# Fitting a minibinder to NusB, swap by swap

NusB is a bacterial transcription antitermination protein, and our target was the version from Stenotrophomonas maltophilia. The binding site lay mostly on its helices, where hydrophobic side chains sat among acidic residues and a cluster of arginines.

The target sequence: MNKNTQGKPSGKPVRRDGVDPVLRSRARRRAVQAIYAWQISGGNAQSLIAQFAHEQAREIADLAYFEALMHGVLDNRRDIDEALGPYLDRGIEEVDAIERAVLRLAGYELRYRLDVPYRVVINEAIESAKRFGSEHGHTYVNGVLDRAAVELRKVESGH

The starting minibinder, 79 residues long: EEERERRKREIKAKVEAVAREWDAAGRSNNDEIIEKLSALFDELYALGIRVIEPVFQFLREQGNVKEAIRLLALFSDVE

In silico complex, binder last:
Amino acid sequence: MNKNTQGKPSGKPVRRDGVDPVLRSRARRRAVQAIYAWQISGGNAQSLIAQFAHEQAREIADLAYFEALMHGVLDNRRDIDEALGPYLDRGIEEVDAIERAVLRLAGYELRYRLDVPYRVVINEAIESAKRFGSEHGHTYVNGVLDRAAVELRKVESGH
Amino acid sequence: EEERERRKREIKAKVEAVAREWDAAGRSNNDEIIEKLSALFDELYALGIRVIEPVFQFLREQGNVKEAIRLLALFSDVE
Repeated sequence: MNKNTQGKPSGKPVRRDGVDPVLRSRARRRAVQAIYAWQISGGNAQSLIAQFAHEQAREIADLAYFEALMHGVLDNRRDIDEALGPYLDRGIEEVDAIERAVLRLAGYELRYRLDVPYRVVINEAIESAKRFGSEHGHTYVNGVLDRAAVELRKVESGH
Repeated sequence: EEERERRKREIKAKVEAVAREWDAAGRSNNDEIIEKLSALFDELYALGIRVIEPVFQFLREQGNVKEAIRLLALFSDVE
């Protein structure tokens, strides 16, 4: 749990600030599902978010993070799509709907959630793509996000 | 809760079997597959997984078997 208990660390990293990465991972998983559903029907986003949060609060686990992800993706979708665009081999709407949802969620986190280390964002996206996506979709997702992170996380990635 | 998760796993397996049936038919039996997917959606609905109803109805009306399968598999996923 606390990896610094033997030392006297000056800082309390993000892992010690009350963030539970397991709960956030569950929230991301449900956010991928919700973004996928939204992409398919184009229905009312606020109704979808509210219904999802009410119906699946236990499965989501970190409800505040789920809601932040959903609003972040939906409110900033144009900017996110533009940021990902140079690294896609086709238009964003031509990417398979599962990988598209994964990429949009990860793109949001890379661009707007600087409190989340970029390697965590990419690893979580790969896991979502493996769980929900096509046989080789996770490799595509990894390639896109590795390249996008060079620009979106210049300082953190050493570029 | 554990019973609900077990029922979701069973539904997911049925969705995957329907997907294999659709593929085996050369994807030529869309109406038959949609009927089977509608029954599986009804099972999810009975379990309280209702948020996808408008999306599923939209996909059914469009005849979009591929995405209907994906939707049901996705929302029958368990922790």

Each candidate carried one or more swaps in the binder and was compared with the parent, the best design up to that point. All structures were computer models, and all binding effects were predicted from them, not measured.

## The middle loop, neighbouring helices and tail

The first candidate changed valine 51 to alanine, in the loop before helix 3. Val51 had rested against NusB's Gln51, Phe52 and Glu55. Next to the parent, this variant was predicted to bind better, and it became the new parent. Ala51 stopped packing against Glu55 but kept its backbone hydrogen bond there, while binder Arg4, Lys8 and Asp77 gained polar contacts. The smaller side chain may have let the binder settle differently.

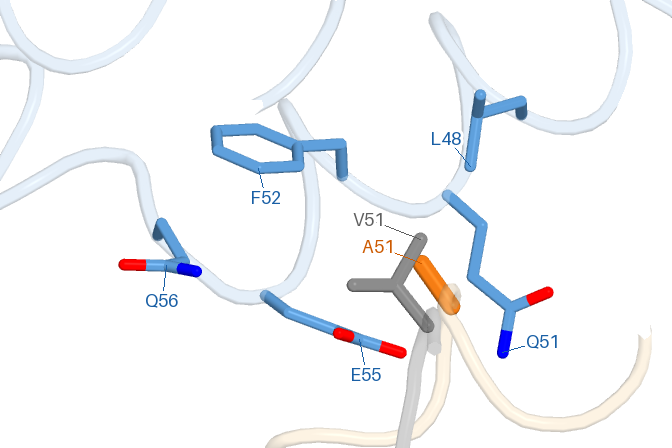
Valine 51 to alanine near NusB's Gln51, Phe52 and Glu55, with the old side chain gray, the new one orange and target residues blue. Each close-up shows one of several predicted models, with close polar atoms joined by dashes; a bond that most other predictions lack is treated as absent in the text.

Next came alanine 51 to asparagine, with glutamate 67 to valine and arginine 70 to leucine in helix 4. On NusB, the alanine had touched Gln51 and Phe52, the glutamate Tyr36, and the arginine Asp96 and Ile98. This candidate was expected to bind far less avidly than the parent. It could not be placed reliably on the target, so its contacts offered no explanation.

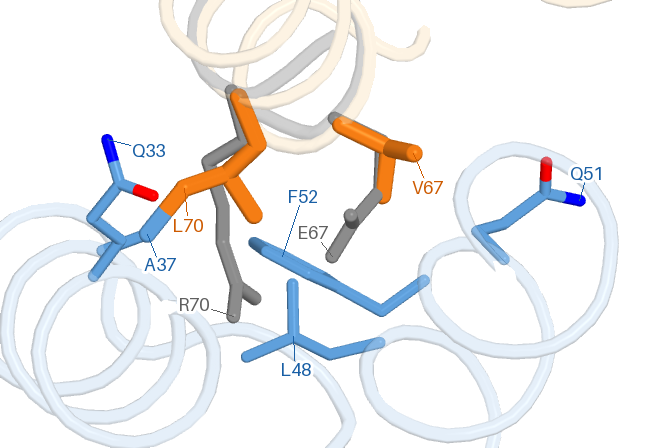
Arginine 70 to leucine and glutamate 67 to valine, with the old binder overlaid on the new pose near NusB's Gln33, Ala37 and Phe52.

Consider aspartate 77 to leucine, in the tail, where Asp77 had formed salt bridges with NusB's Arg30 and Arg131. The swap hurt predicted binding. Leucine still leaned on the target's Phe132, but it had no charge to offer the arginines, which probably explained the loss.

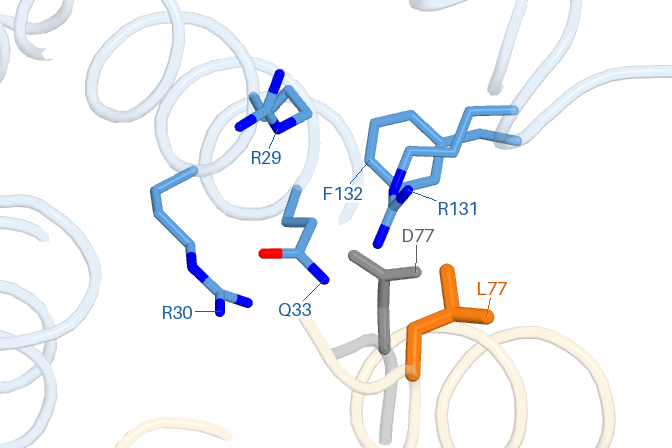
Aspartate 77 to leucine beside NusB's Arg30, Arg131 and Phe132.

Arginine 50 to serine was paired with leucine 71 to valine. Arg50, in the middle loop, had made a backbone hydrogen bond to NusB's Glu55, and Leu71, in helix 4, had touched its Tyr36. Against the parent, modelled binding was judged about equivalent. Ser50 added hydrogen bonds to the target's Gln51 and Glu55, and Val71 still reached Tyr36, but binder Phe75 lost packing. Gains and losses may have cancelled.

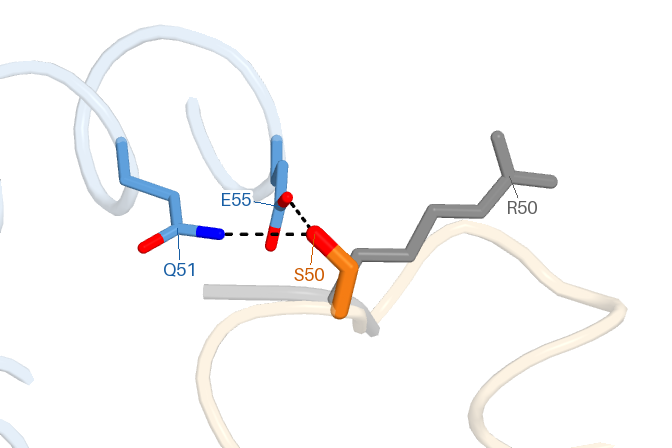
Arginine 50 to serine beside NusB's Gln51 and Glu55.

Arginine 50 to serine then appeared with arginine 70 to leucine, at the position that had paired with NusB's Asp96. With both present, the binder's hold was predicted to loosen. Ser50 bonded as before, and Leu70 kept touching the target's Ile98 but lost the salt bridge. That missing charge was a plausible cause, although Leu70 was never tested alone.

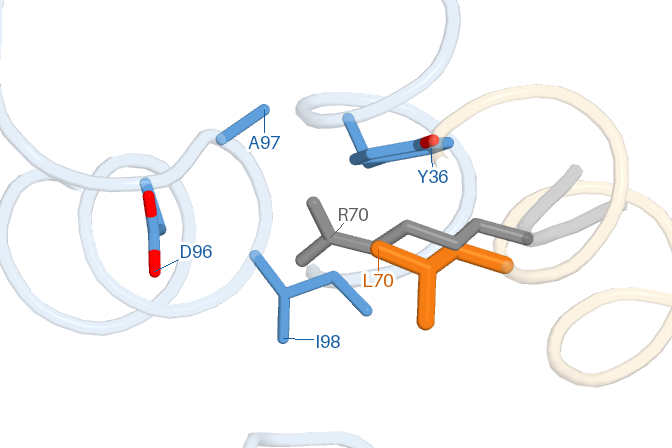
Arginine 70 to leucine near NusB's Tyr36, Asp96 and Ile98.

Valine 55 to tyrosine came with leucine 71 to valine. Val55, in helix 3, had nestled against NusB's Ala37, Ile40 and Ser41, and Leu71 against its Tyr36. In the model, this candidate engaged the target far less strongly than the parent did. Tyr55 traded the target's Ser41 for Leu48, Val71 added Ile40, and binder Ala51, Glu67 and Val78 lost contacts. In this combination, the bulky ring may have shifted the binder.

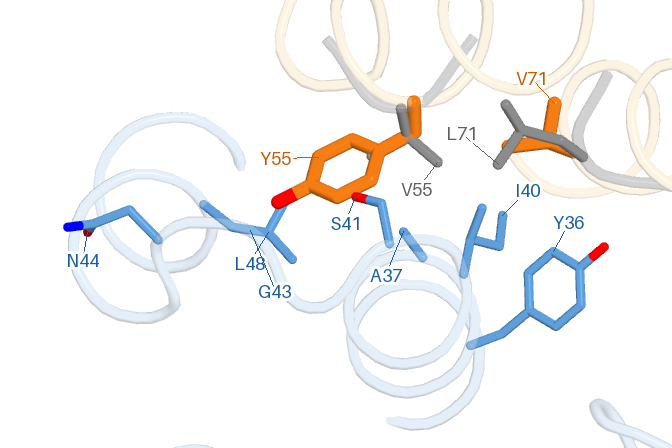
Valine 55 to tyrosine and leucine 71 to valine near NusB's Tyr36, Ala37, Ile40 and Leu48.

Arginine 50 to threonine stood alone, at the loop's backbone link to NusB's Glu55. Compared with the parent, the variant was predicted to bind worse. Thr50 added hydrogen bonds to the target's Gln51 and Glu55, but binder Arg4 lost its bond to Glu55, and binder Lys8 its salt bridge to NusB's Glu59. The new bonds apparently bought little, perhaps because water could satisfy the same groups.

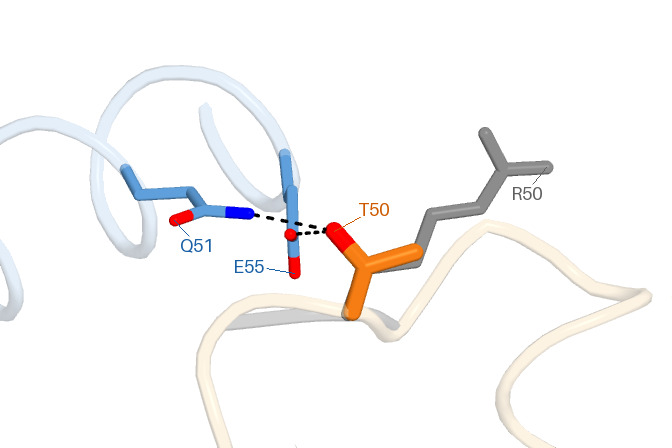
Arginine 50 to threonine beside NusB's Gln51 and Glu55.

Another candidate combined isoleucine 52 to valine with aspartate 77 to isoleucine. Ile52, in helix 3, had only grazed NusB's Ala37, while Asp77 had paired with its Arg30 and Arg131. Binding was expected to be slightly less avid than the parent's. Val52 remained peripheral, and Ile77 touched the target's Phe132 without the salt bridges, again suggesting that charge mattered there.

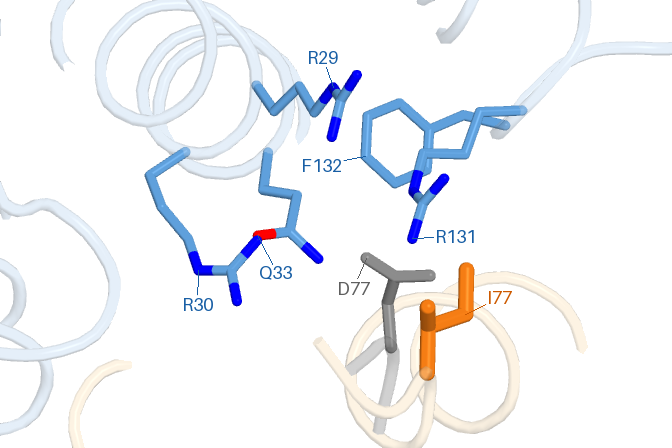
Aspartate 77 to isoleucine beside NusB's Arg30, Arg131 and Phe132.

Now take arginine 50 to threonine, alanine 51 to valine and phenylalanine 58 to lysine. The loop pair had met NusB's Gln51, Phe52 and Glu55, and Phe58, in helix 3, had brushed its Ile40. Together the swaps left predicted binding about unchanged. Thr50 added hydrogen bonds, Val51 reached the target's Leu48, and Lys58 bonded to its backbone at Ile40 and Ser41. Contacts lost by binder Leu74 and the tail may have offset these.

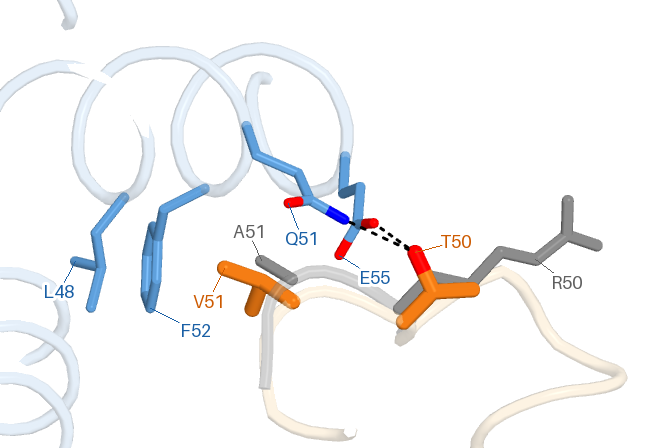
Alanine 51 to valine and arginine 50 to threonine near NusB's Leu48, Gln51, Phe52 and Glu55.

Alanine 51 to valine also accompanied glutamate 79 to aspartate. Ala51 had lain against NusB's Gln51 and Phe52, while Glu79, at the tail's tip, had paired with its Arg26, Arg29 and Arg30. Computed binding was judged roughly equal to the parent's. Val51 regained packing on the target's Glu55, and Asp79 kept the tip's salt bridges, so a shorter acid seemed sufficient.

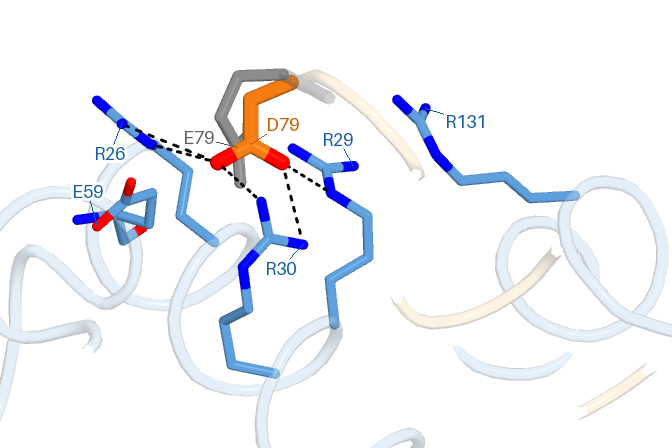
Glutamate 79 to aspartate among NusB's Arg26, Arg29 and Arg30.

## Around NusB's Tyr36 and Ile40, and out to the edges

Glutamate 67 to isoleucine replaced a residue that had hydrogen-bonded to NusB's Tyr36. With isoleucine present, the binder's grip was predicted to stay about the same. The bonds disappeared and Ile67 settled against the target's Ile40, so hydrophobic contact may have stood in for polar contact.

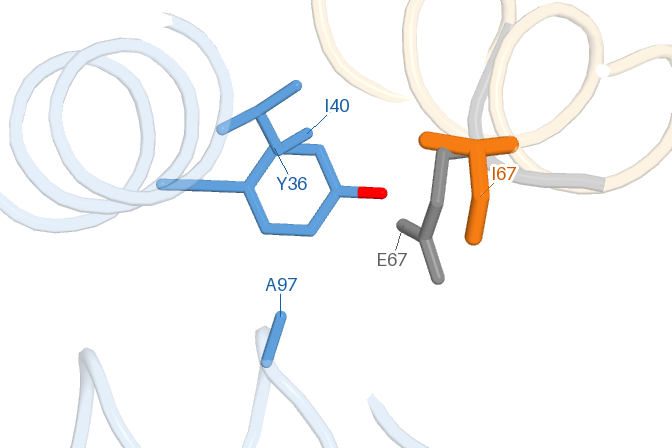
Glutamate 67 to isoleucine near NusB's Tyr36 and Ile40.

The next candidate joined glutamate 1 to serine, valine 55 to alanine and phenylalanine 58 to lysine. In the parent, Glu1 had no lasting partner, Val55 touched NusB's Ala37, Ile40 and Ser41, and Phe58 skimmed its Ile40. The modelled variant engaged the target more strongly than the parent did, and all three swaps were carried forward. On NusB, Ala55 retained Ala37 and Ile40, Ser1 grazed Arg58, and Lys58 lightly met Ile40 and Ser41. These contacts did not explain the gain, and no swap could claim it alone.

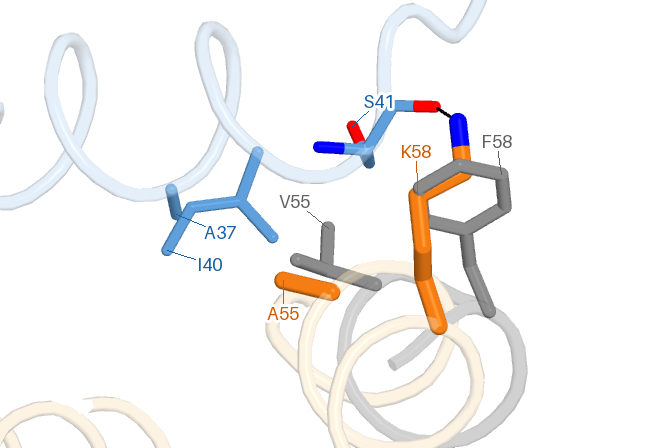
Valine 55 to alanine and phenylalanine 58 to lysine beside NusB's Ala37, Ile40 and Ser41.

Serine 1 to aspartate and arginine 50 to threonine altered residues that had brushed NusB's Arg58 and bonded to its Glu55, respectively. Beside the new parent, this candidate was predicted to bind about equally well. Asp1 formed a salt bridge with that arginine and Thr50 added a hydrogen bond to that glutamate, but such contacts may be worth little near water.

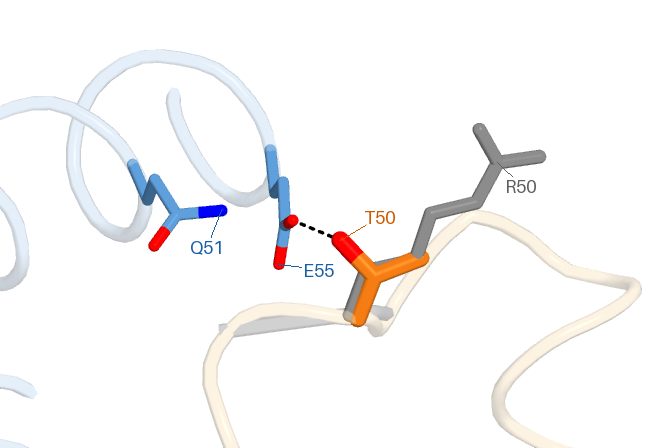
Arginine 50 to threonine near NusB's Gln51 and Glu55.

Isoleucine 49 to histidine arrived with alanine 55 to tyrosine. Ile49, in the middle loop, had scarcely reached NusB's Glu55, while Ala55 sat on its Ala37 and Ile40. The variant was expected to bind about as avidly as the parent. His49 met the target's Gln56, and Tyr55 spread onto its Trp38, Ser41 and Leu48, also bonding to the Gly42 backbone. Tyrosine's effect therefore seemed to depend on its surroundings, since both the parent and the companion swap differed from before.

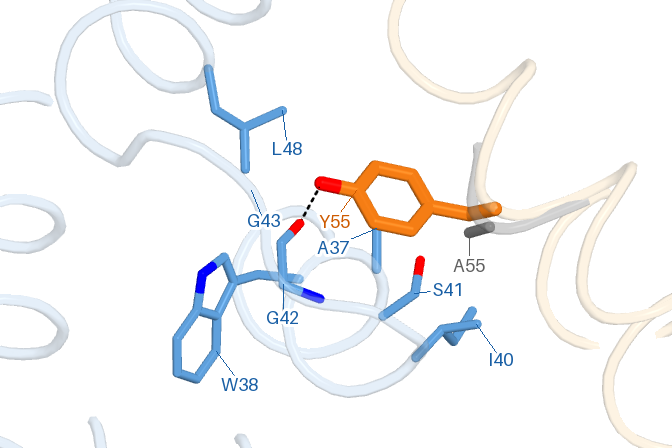
Alanine 55 to tyrosine near NusB's Ala37, Trp38, Ile40, Gly42 and Leu48.

Turn to alanine 24 to arginine, at a helix 1 position with no stable contact with NusB. It made no appreciable difference to predicted binding. Arg24 found no partner either, probably because it lay too far from the interface.

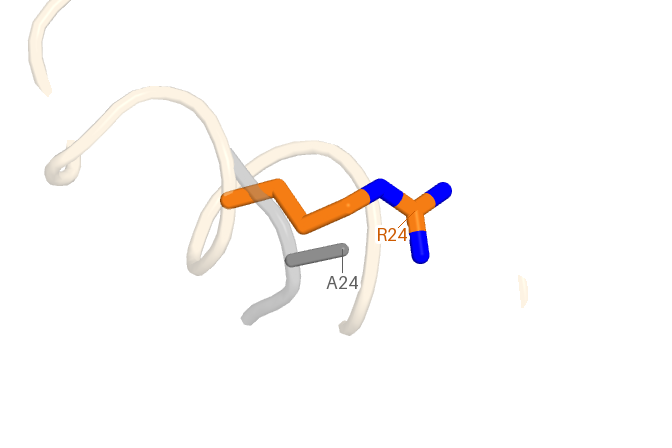
Alanine 24 to arginine, with no target residue near enough to draw.

## Helix 4 and the loops

Glutamate 67 to leucine was combined with glutamate 79 to tryptophan. Glu67 had bonded to NusB's Tyr36 close to its like-charged Asp96, and Glu79 had engaged its Arg29 and Arg30. Weighed against the parent, predicted binding came out about even. Leu67 kept the backbone bond to Tyr36. Trp79 gave up the salt bridge but lay across the target's Arg29, Glu127, Ser128, Arg131 and Phe132, so broad packing may have compensated for charge.

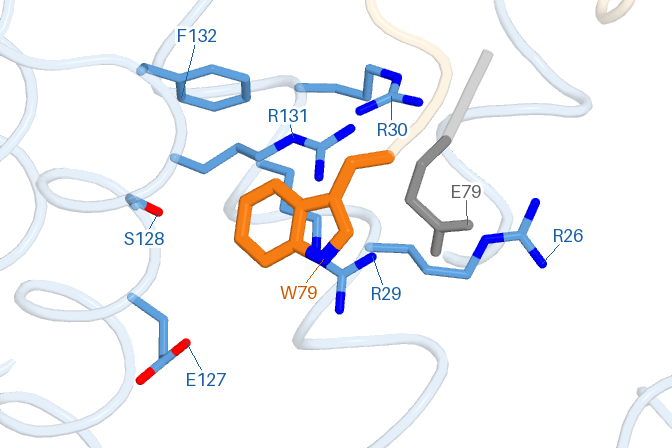
Glutamate 79 to tryptophan near NusB's Arg29, Glu127, Arg131 and Phe132.

Leucine 74 to methionine came with glutamate 79 to aspartate. Leu74, in helix 4, had sat among NusB's Gln33, Tyr36, Ile98 and Phe132, with Glu79 at its Arg29 and Arg30. Given both swaps, the binder's hold was predicted to tighten, and this candidate became the parent. Met74 kept leucine's partners and also reached the target's Val32, while Asp79 formed salt bridges with its Arg26, Arg29 and Arg30. The longer, flexible methionine may have filled the hollow better, and the tail may have paired its charges better, but the contributions were not separated.

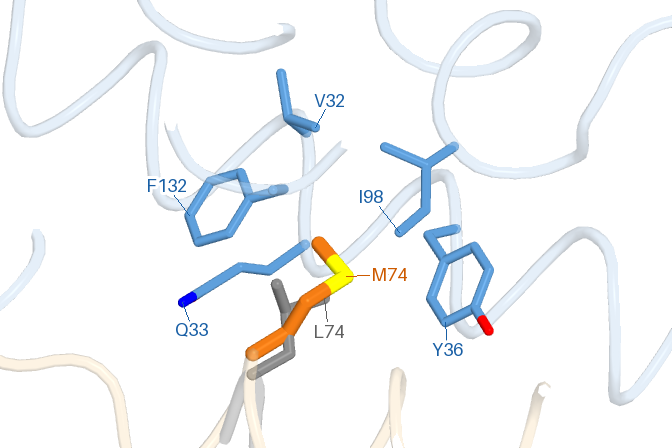
Leucine 74 to methionine among NusB's Val32, Gln33, Tyr36, Ile98 and Phe132.

Aspartate 42 to asparagine was grouped with arginine 50 to threonine and alanine 51 to valine. Asp42, in helix 2, had no regular target partner, while the loop pair had met NusB's Gln51 and Glu55. The candidate was computed to engage the target about as strongly as the parent did. Asn42 stayed uninvolved, Thr50 added hydrogen bonds, and Val51 reached the target's Leu48 and Phe52. Extra contacts in this loop again seemed to add little.

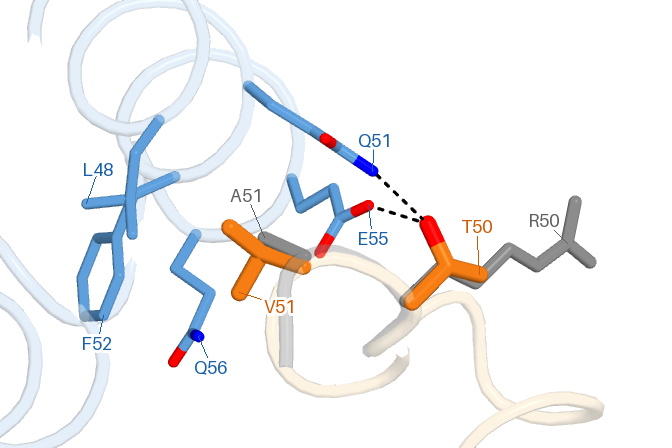
Alanine 51 to valine and arginine 50 to threonine beside NusB's Leu48, Gln51, Phe52 and Glu55.

## The whole interface

The best design was the candidate that introduced Met74 and Asp79 while inheriting Ser1, Ala51, Ala55 and Lys58. Its interface was modelled with confidence, and its predicted binding was far better than the starting design's.

Its sequence: SEERERRKREIKAKVEAVAREWDAAGRSNNDEIIEKLSALFDELYALGIRAIEPAFQKLREQGNVKEAIRLLAMFSDVD

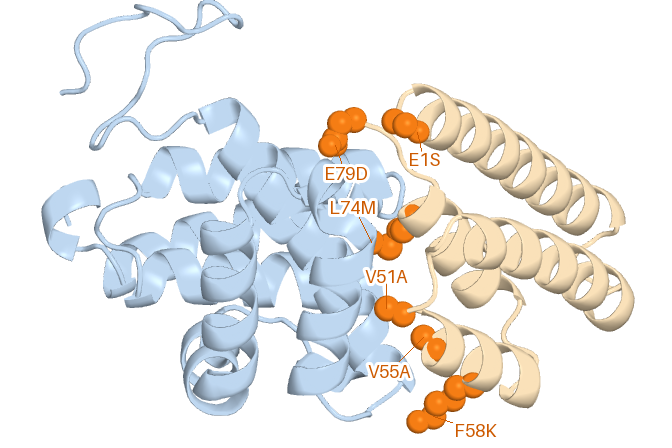
The final complex, with NusB pale blue, the binder pale orange and side chains that differ from the start as orange spheres.

The predictions favored a hydrophobic centre, with binder Ala55, Leu59, Leu71, Met74 and Phe75 covering NusB around Tyr36, Ala37, Ile40 and Phe132. Small side chains suited binder positions 51 and 55, and methionine suited 74, although only Ala51 earned its place alone. The middle loop held the target's Glu55 through backbone hydrogen bonds, and adding side-chain bonds at position 50 never produced a better candidate.

Around that centre, the models favored complementary charges: binder Arg70 facing NusB's Asp96, and Asp77 and Asp79 facing its arginine cluster. Binder positions 67 and 79 also tolerated hydrophobic replacements. The changes to avoid, on these predictions, were hydrophobic residues at 77 and probably 70, threonine at 50 on its own, and tyrosine at 55 together with valine at 71.